Substitutions in an antibody Fv against the DNA polymerase III chi subunit

The target is the DNA polymerase III chi subunit from Marinimicrobium: MNRIDFYILPSDAPEARWHFVGRLADKAARLGHRVLIAVDNAEQAQALDEHLWAQPEDSFLPHRRLGDTDAPAAAVEITDSEQCGDHRDVLINLRTAVPSHFEQFERLAEVVIQAPEVLKTTREHFSFYKSRGYPVRHQQL

The starting Fv, with its heavy chain (HC) and light chain (LC) each numbered sequentially, is: VH: QVQLQQSRAELARPGASVKMSCKASGYTFTNYSLQWVKQRPGQALEWIGYILPSRGTTKNNQKFKDKATLTADKSSSTAYMQLSSLTSDDSAVYYCARESFFTSYWGQGTTLTVSS VL: DIVLTQSPAILSVTPGDSVSLSCRASQSVKEFLHWYQQRSHESPRLLITYADELASGIPSRFSGNGSGTDFTLNINSVETEDFGMYFCQQAEKEPLTFGGGTKLEIK

Co-folded model of the target and the binder:
Amino acid sequence: MNRIDFYILPSDAPEARWHFVGRLADKAARLGHRVLIAVDNAEQAQALDEHLWAQPEDSFLPHRRLGDTDAPAAAVEITDSEQCGDHRDVLINLRTAVPSHFEQFERLAEVVIQAPEVLKTTREHFSFYKSRGYPVRHQQL
Amino acid sequence: QVQLQQSRAELARPGASVKMSCKASGYTFTNYSLQWVKQRPGQALEWIGYILPSRGTTKNNQKFKDKATLTADKSSSTAYMQLSSLTSDDSAVYYCARESFFTSYWGQGTTLTVSS
Amino acid sequence: DIVLTQSPAILSVTPGDSVSLSCRASQSVKEFLHWYQQRSHESPRLLITYADELASGIPSRFSGNGSGTDFTLNINSVETEDFGMYFCQQAEKEPLTFGGGTKLEIK
């Protein structure tokens, strides 16, 4: 685990969160990284997947659900569980809980929007990482 | 730059109601919750509650449930607090504040004096 | 409600002195403890978030530490603009509550 980043967005909208996640994942994938995006449940995984495919038609991010062997292999995968597959590089956490296996990743990103429920959970994540001495950085966007 | 411009000082009689305002500029009003805080001289600050303008939702400190009503007008980027059934204990400076993960911006305060 | 007790109530110091202000919570607030400064006739100004994170634009002579129930605000080499009231605030549990304050005054 080399670093944990908190990206503080100037929006309370879930769509702004997903848009930023897409840009972050795309940049990481283009730099040769494998990216796992973790969400709480299948409904969120579906919504995020649909959002990433519905981005402007000139913007293409190859991705699939973790464990979907019927889909082409992709650097970016979405999980709605604690399963990580063989990912060891970049984790983007959108779950309400701290990911139980986050330490195996080189990098972890937390993406914050100004909605009270997201602020509460991401503040708890920040406190958890800080209190345990992990290398936390933050950026106000 | 973020600014919260609060309404002018109020003088009121016991039993009346007043409505004070907090006008936001320098950011998108609907993107953040807006907090209200009471300060009486020589006493600790008291959290009144917040409003989330995008959803119109509020949350109040139970102590202020029947005292303070929080509203917002998205078109004017203005939050309001109405105080009812005024007593001398309501004489205070009232602040609005916009909080984010690592930042907090405060208005200049509105002084309310309740006297008979 | 979580009660925050600040001590001392008043600190009288000379510019250049270093001081520590205490805030004690009636139950654990983890790291969700913030510090505010309020100069005479001004609104509160955020100094420290999450016990030890310096707020944007705040001089490095301010620092915070602590966790759980016991917290400290440190001011290294007090400057004349530092005189005023200092409040702690907890954000672990609603209702959000504030300490009674410490007045920092010139000796």

All structures here are computed rather than measured, so every effect on binding should be read as a prediction.

(1) The first mutant combines HC N31H and HC R55Y. N31, in CDR-H1, lies against target P10 and S11 and hydrogen-bonds to the P10 backbone, while R55, in CDR-H2, forms a salt bridge with target E117. The result is a large predicted loss, and the starting design remains the parent sequence. The mutant cannot be placed reliably on the target, so contacts offer no explanation.

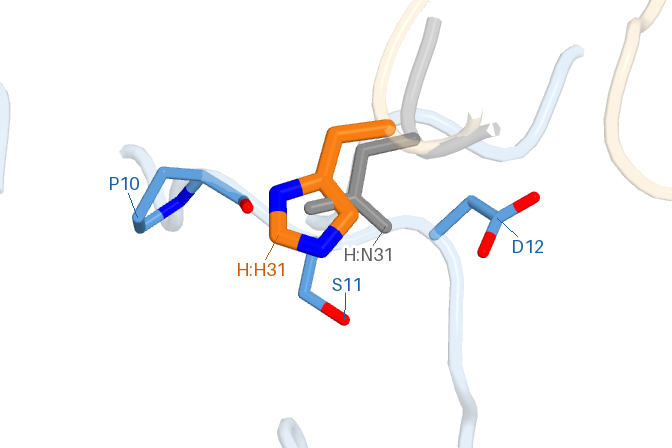
HC N31H, overlaid on the parent pose near target P10, S11 and D12, with the old side chain gray, the new one orange and target residues blue. Throughout, dashed lines are the polar contacts of just the one model drawn; the description keeps to bonds found in a majority of the models.

(2) HC T30N alters a residue that only grazes target D12, and LC F32Y alters a CDR-L1 ring resting on the target helix at R123, E124 and S127. The pair is predicted to be deleterious and is dropped. N30 remains peripheral, while Y32 keeps E124 and S127 but loses R123. Poorer packing is a plausible cause, although neither substitution is tested alone.

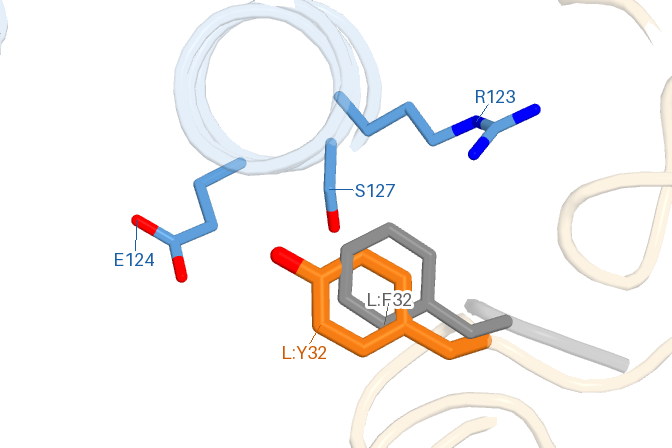
LC F32Y beside target R123, E124 and S127.

(3) HC N31S changes the residue contacting target P10 and S11, and HC L52I changes a CDR-H2 leucine lying against target P116. Together they give a predicted gain and enter the parent sequence. S31 keeps the P10 backbone hydrogen bond and the S11 contact without packing against P10, and I52 still meets P116. These conservative changes may refine the fit, but their contributions cannot be separated.

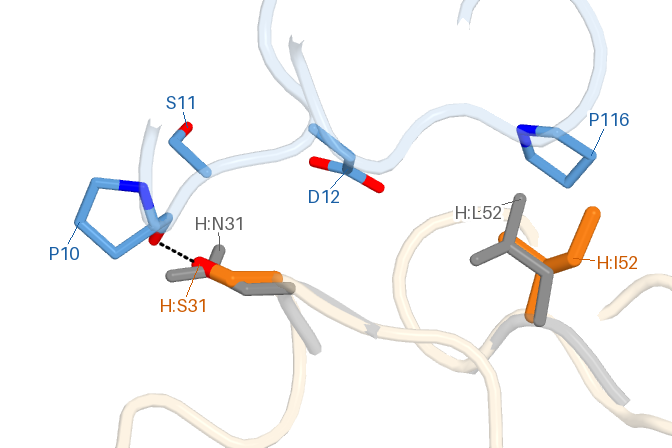
HC N31S and L52I with target P10, S11, D12 and P116.

(4) HC R55M removes the charge paired with target E117, while LC E53D shortens a CDR-L2 glutamate that touches target F126 and forms a salt bridge with K130. A large predicted loss follows, and neither is kept. Disturbing two ion pairs at once could be responsible, but there is no dependable model of the complex to confirm this.

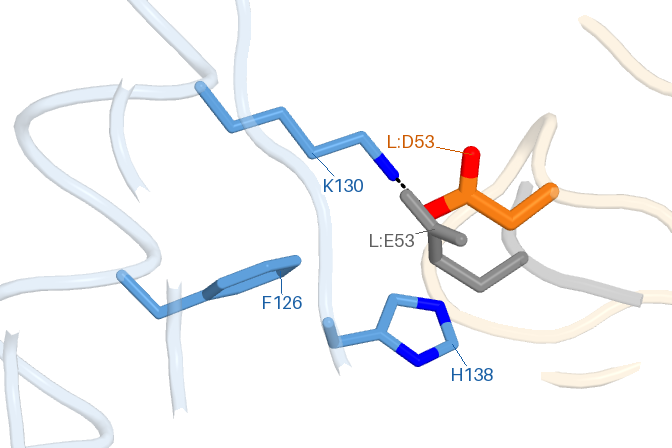
LC E53D near target F126, K130 and H138.

(5) HC S31K, at the contact with target P10 and S11, accompanies HC F102H, at a CDR-H3 ring lying on target I8, F126 and H138. This mutant is predicted to be strongly deleterious and is discarded. Its binding geometry is uncertain. Either a long cation at position 31 or a polar ring on a largely hydrophobic patch might be unfavorable.

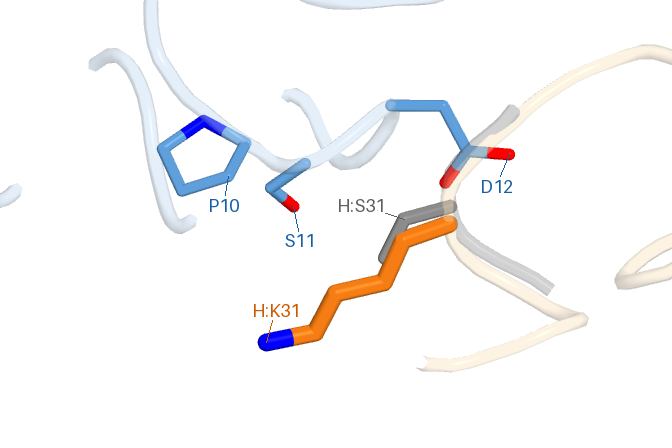
HC S31K beside target P10, S11 and D12.

(6) HC R55N replaces the partner of target E117, and LC F32I replaces the ring on target R123, E124 and S127. The combination is predicted to be neutral, leaving the parent sequence unchanged. N55 makes no lasting contact, whereas I32 preserves the ring's contacts. Elsewhere, HC S31 trades packing on target S11 for a backbone hydrogen bond with D12, HC F101 reaches target L119, LC E31 adds a backbone hydrogen bond to target S127, and HC S100 loses its bond to target Q114. These adjustments may offset the missing salt bridge.

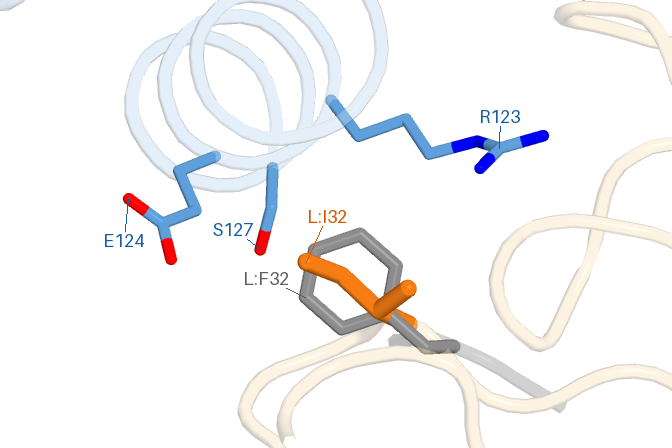
LC F32I with target R123, E124 and S127.

(7) LC E31H exchanges a CDR-L1 glutamate that hydrogen-bonds to target S127. Predicted binding is essentially unchanged, and the substitution is not adopted. Histidine keeps the bond and also leans on target K130 and S131, which suggests that neither the negative charge nor the extra packing is decisive here.

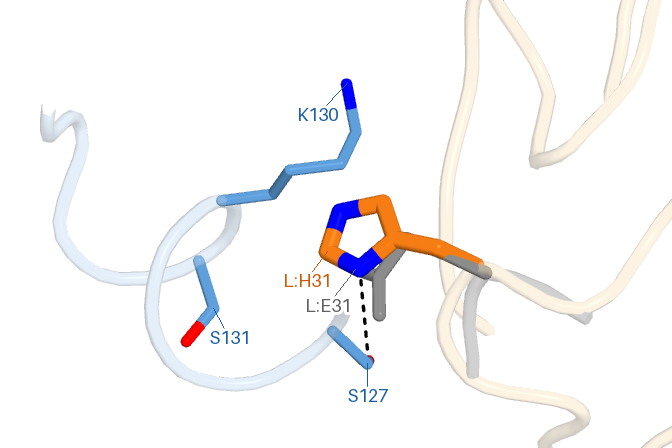
LC E31H near target S127, K130 and S131.

(8) HC S100G and HC F102M both fall in CDR-H3. S100 hydrogen-bonds to target Q114 and, through its backbone, to R123, while F102 covers target I8, F126 and H138. The pair is predicted to be beneficial and is carried forward. G100 retains the R123 bond, and M102 covers the same patch. Target Q114 now bonds to the backbone of HC F101, which also reaches target L119, and LC E53 gains packing against target K130. A smaller residue and a flexible hydrophobic one may together let the loop settle more closely.

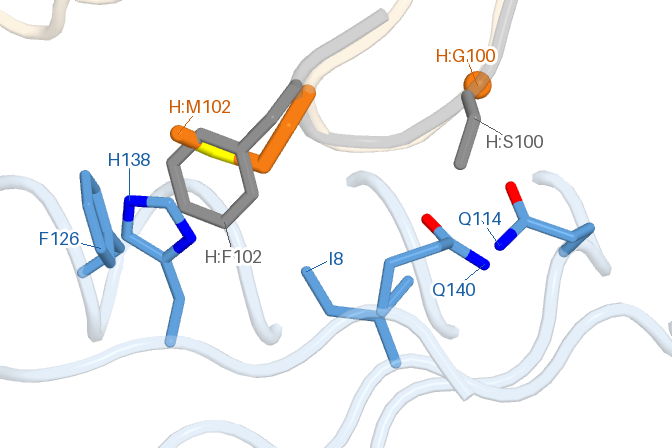
HC S100G and F102M with target I8, Q114, F126, H138 and Q140.

(9) HC S31T and HC Y32N change neighbors in CDR-H1, the serine touching target S11 and the tyrosine resting on target P10 and Q114. The outcome is a predicted loss, so the parent sequence stands. T31 only skims the surface, and N32 packs and hydrogen-bonds with Q114 but leaves P10. The bonds from HC S54 to target D12 and from HC F101 to target Q114 also disappear, suggesting a looser fit against these target loops.

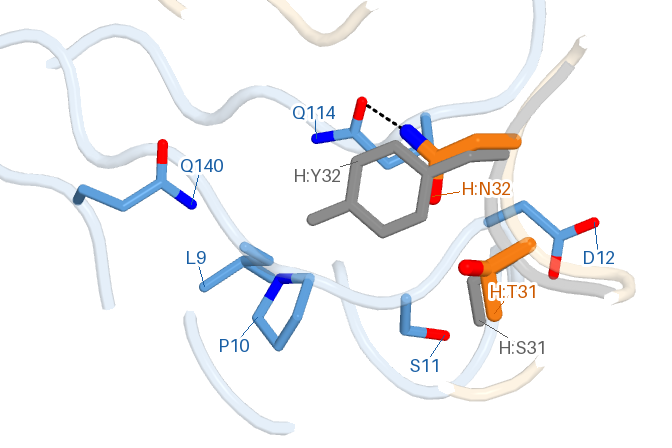
HC S31T and Y32N with target L9, P10, S11, D12, Q114 and Q140.

(10) HC R55S alone replaces the arginine paired with target E117. It produces a large predicted loss and is rejected. Serine finds no stable partner, probably because it lacks both reach and charge. The salt bridge therefore appears valuable in this parent sequence, although mutant 6 indicates that its loss can be tolerated in another context.

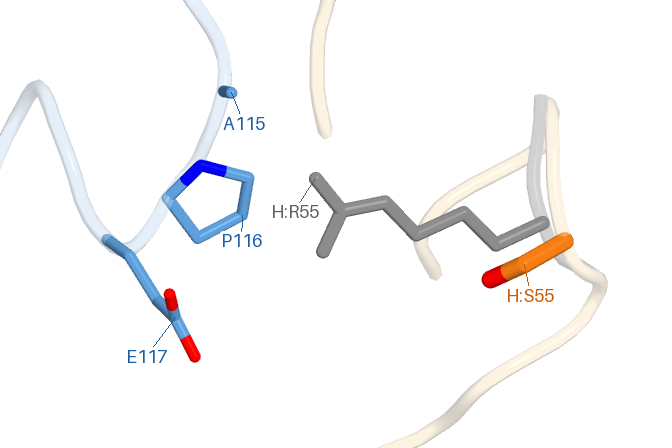
HC R55S near target A115, P116 and E117.

(11) HC F101H changes a ring nestled among target F6, I8, V112, L119, T122, R123 and F126, at a residue whose backbone bonds to Q114. The substitution is predicted to be strongly deleterious, and phenylalanine stays. Histidine retains only I8 and V112, and HC M102 loses target F126, although LC Y50 gains a backbone hydrogen bond to target K130. The polar imidazole is probably a poor match for this mostly hydrophobic pocket between strands and helix.

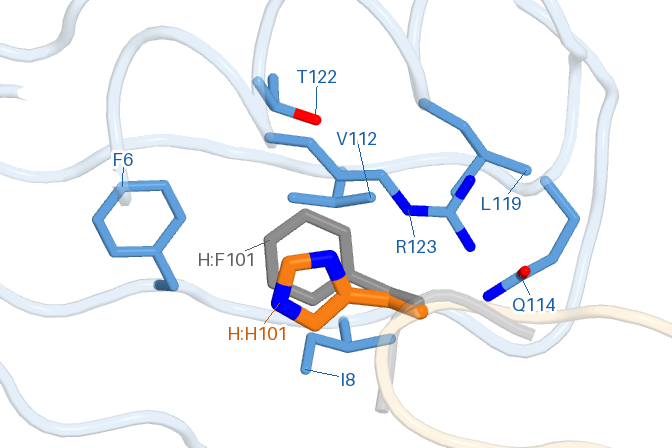
HC F101H among target F6, I8, V112, Q114, L119, T122 and R123.

(12) LC A91F enlarges a CDR-L3 alanine that has no persistent contact with the target. A predicted gain results, and F91 joins the parent sequence. The new ring lies against target R123. It likely fills space that alanine cannot reach, and aromatic rings generally suit both the aliphatic stem and the flat cationic head of arginine.

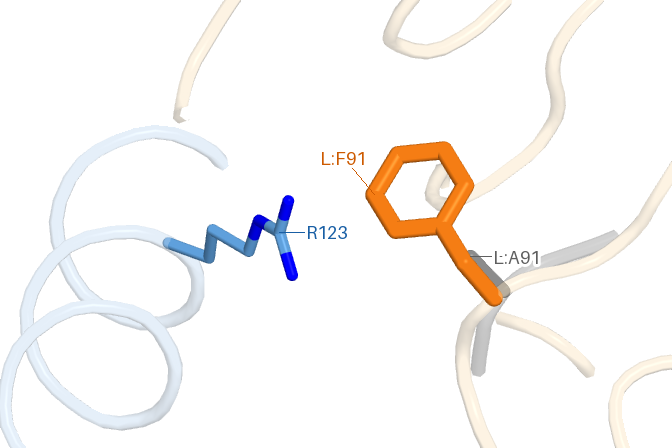
LC A91F beside target R123.

(13) LC Y50R replaces a CDR-L2 tyrosine that hydrogen-bonds to target R123 and packs against R123 and F126. The predicted loss is large, and tyrosine is retained. R50 keeps only F126. LC F32 also loses target E124, and LC E53 its packing on target F126 and K130, though LC E31 gains packing on target S127. A positive charge near R123 and K130 may be repelled, unsettling the light chain along the helix.

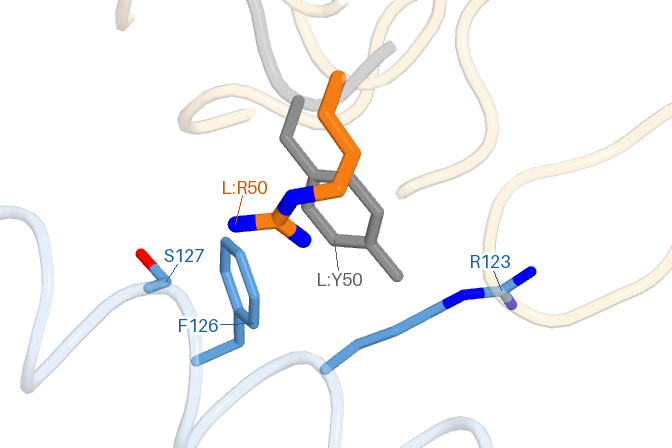
LC Y50R with target R123, F126 and S127.

(14) LC E31D shortens the side chain that hydrogen-bonds to target S127. It is predicted to be neutral and is not carried forward. Aspartate keeps the bond and packs against S127, while LC E53 loses a hydrogen bond to target H138. As with histidine, the position seems to accept a different polar partner for S127.

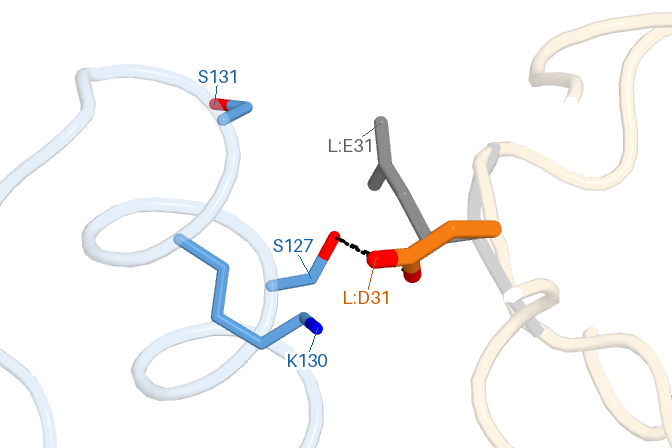
LC E31D near target S127, K130 and S131.

(15) HC Y32N, now on its own, removes the ring lying on target P10 and Q114. It is predicted to be deleterious and is set aside. Asparagine again packs and hydrogen-bonds with Q114 but gives up P10, and the bonds from HC S31 to the target P10 backbone and from LC E53 to target H138 are lost. A new polar contact apparently cannot replace a ring against proline, and this may also account for mutant 9.

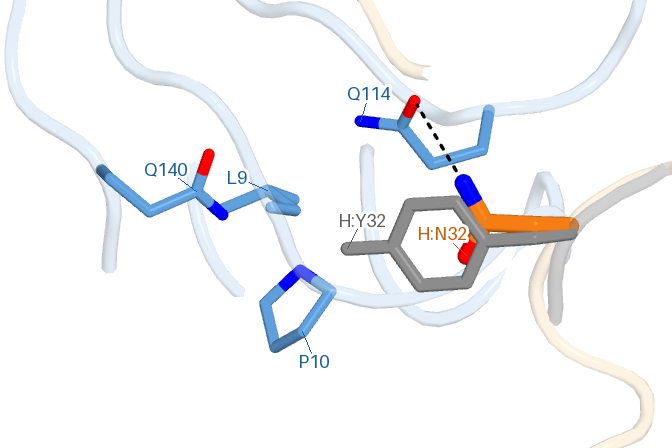
HC Y32N with target L9, P10, Q114 and Q140.

(16) LC F32E puts a carboxylate in place of the ring on target R123, E124 and S127. This brings a predicted loss, and the parent sequence is kept. Glutamate scarcely reaches those residues, and LC E31 loses its bond to target S127. The site seems to favor nonpolar packing, and target E124 may repel the acid despite the adjacent arginine.

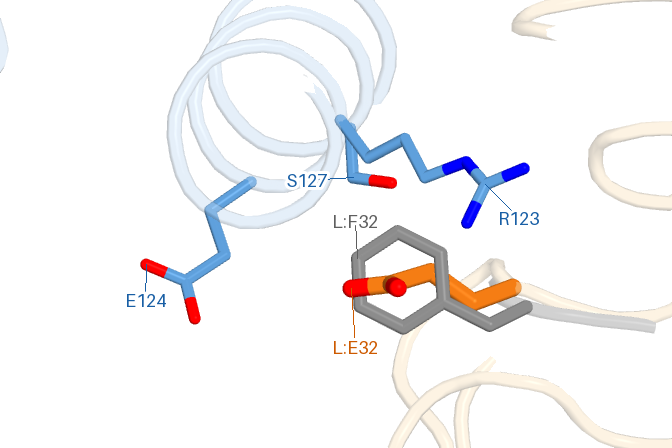
LC F32E beside target R123, E124 and S127.

(17) HC F101L substitutes an aliphatic residue for the phenylalanine that contacts target F6, I8, V112, L119, T122, R123 and F126 and bonds to Q114. The change is predicted to be deleterious and is not retained. Leucine keeps only F6, I8, T122 and R123, and the hydrogen bonds from LC Y50 to target R123 and from LC E53 to target H138 vanish. The penalty is milder than with histidine, suggesting that leucine has suitable hydrophobicity but underfills the pocket.

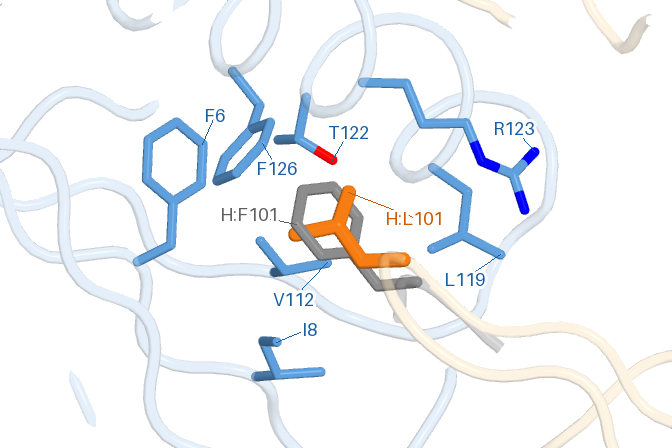
HC F101L among target F6, I8, V112, L119, T122, R123 and F126.

The best design overall is mutant 12, which carries HC N31S, L52I, S100G and F102M together with LC A91F. It shows a large predicted gain over the starting Fv, and its interface is modeled with confidence.

Its sequence is: VH: QVQLQQSRAELARPGASVKMSCKASGYTFTSYSLQWVKQRPGQALEWIGYIIPSRGTTKNNQKFKDKATLTADKSSSTAYMQLSSLTSDDSAVYYCAREGFMTSYWGQGTTLTVSS VL: DIVLTQSPAILSVTPGDSVSLSCRASQSVKEFLHWYQQRSHESPRLLITYADELASGIPSRFSGNGSGTDFTLNINSVETEDFGMYFCQQFEKEPLTFGGGTKLEIK

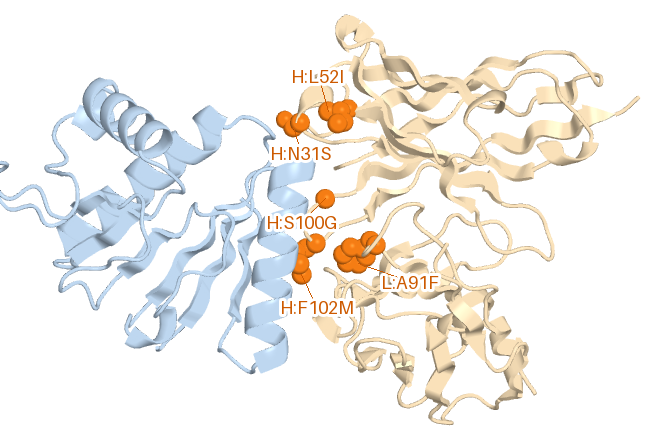
The final complex, with the target pale blue, the binder pale orange and side chains that differ from the start shown as orange spheres.

The predictions favor a binder centered on a large nonpolar ring at HC 101, filling the target pocket lined by F6, I8, V112 and F126. Beside it, they favor glycine at HC 100 and methionine at HC 102, tested only as a pair. Around target R123 they favor tyrosine at LC 50, phenylalanine at LC 91 and a nonpolar side chain at LC 32, while the acidic LC D52 and E53 pair with target K130. Elsewhere, the preferred arrangement has a ring at HC 32 against target P10, arginine at HC 55 opposite target E117, and the combination of HC S31 and I52, with HC S54 bonding to target D12. LC 31 is permissive, accepting glutamate, aspartate or histidine.

The predictions disfavor a polar or smaller residue at HC 101, a cation at LC 50, an acid at LC 32, serine at HC 55, and trading the HC 32 ring for a hydrogen bond.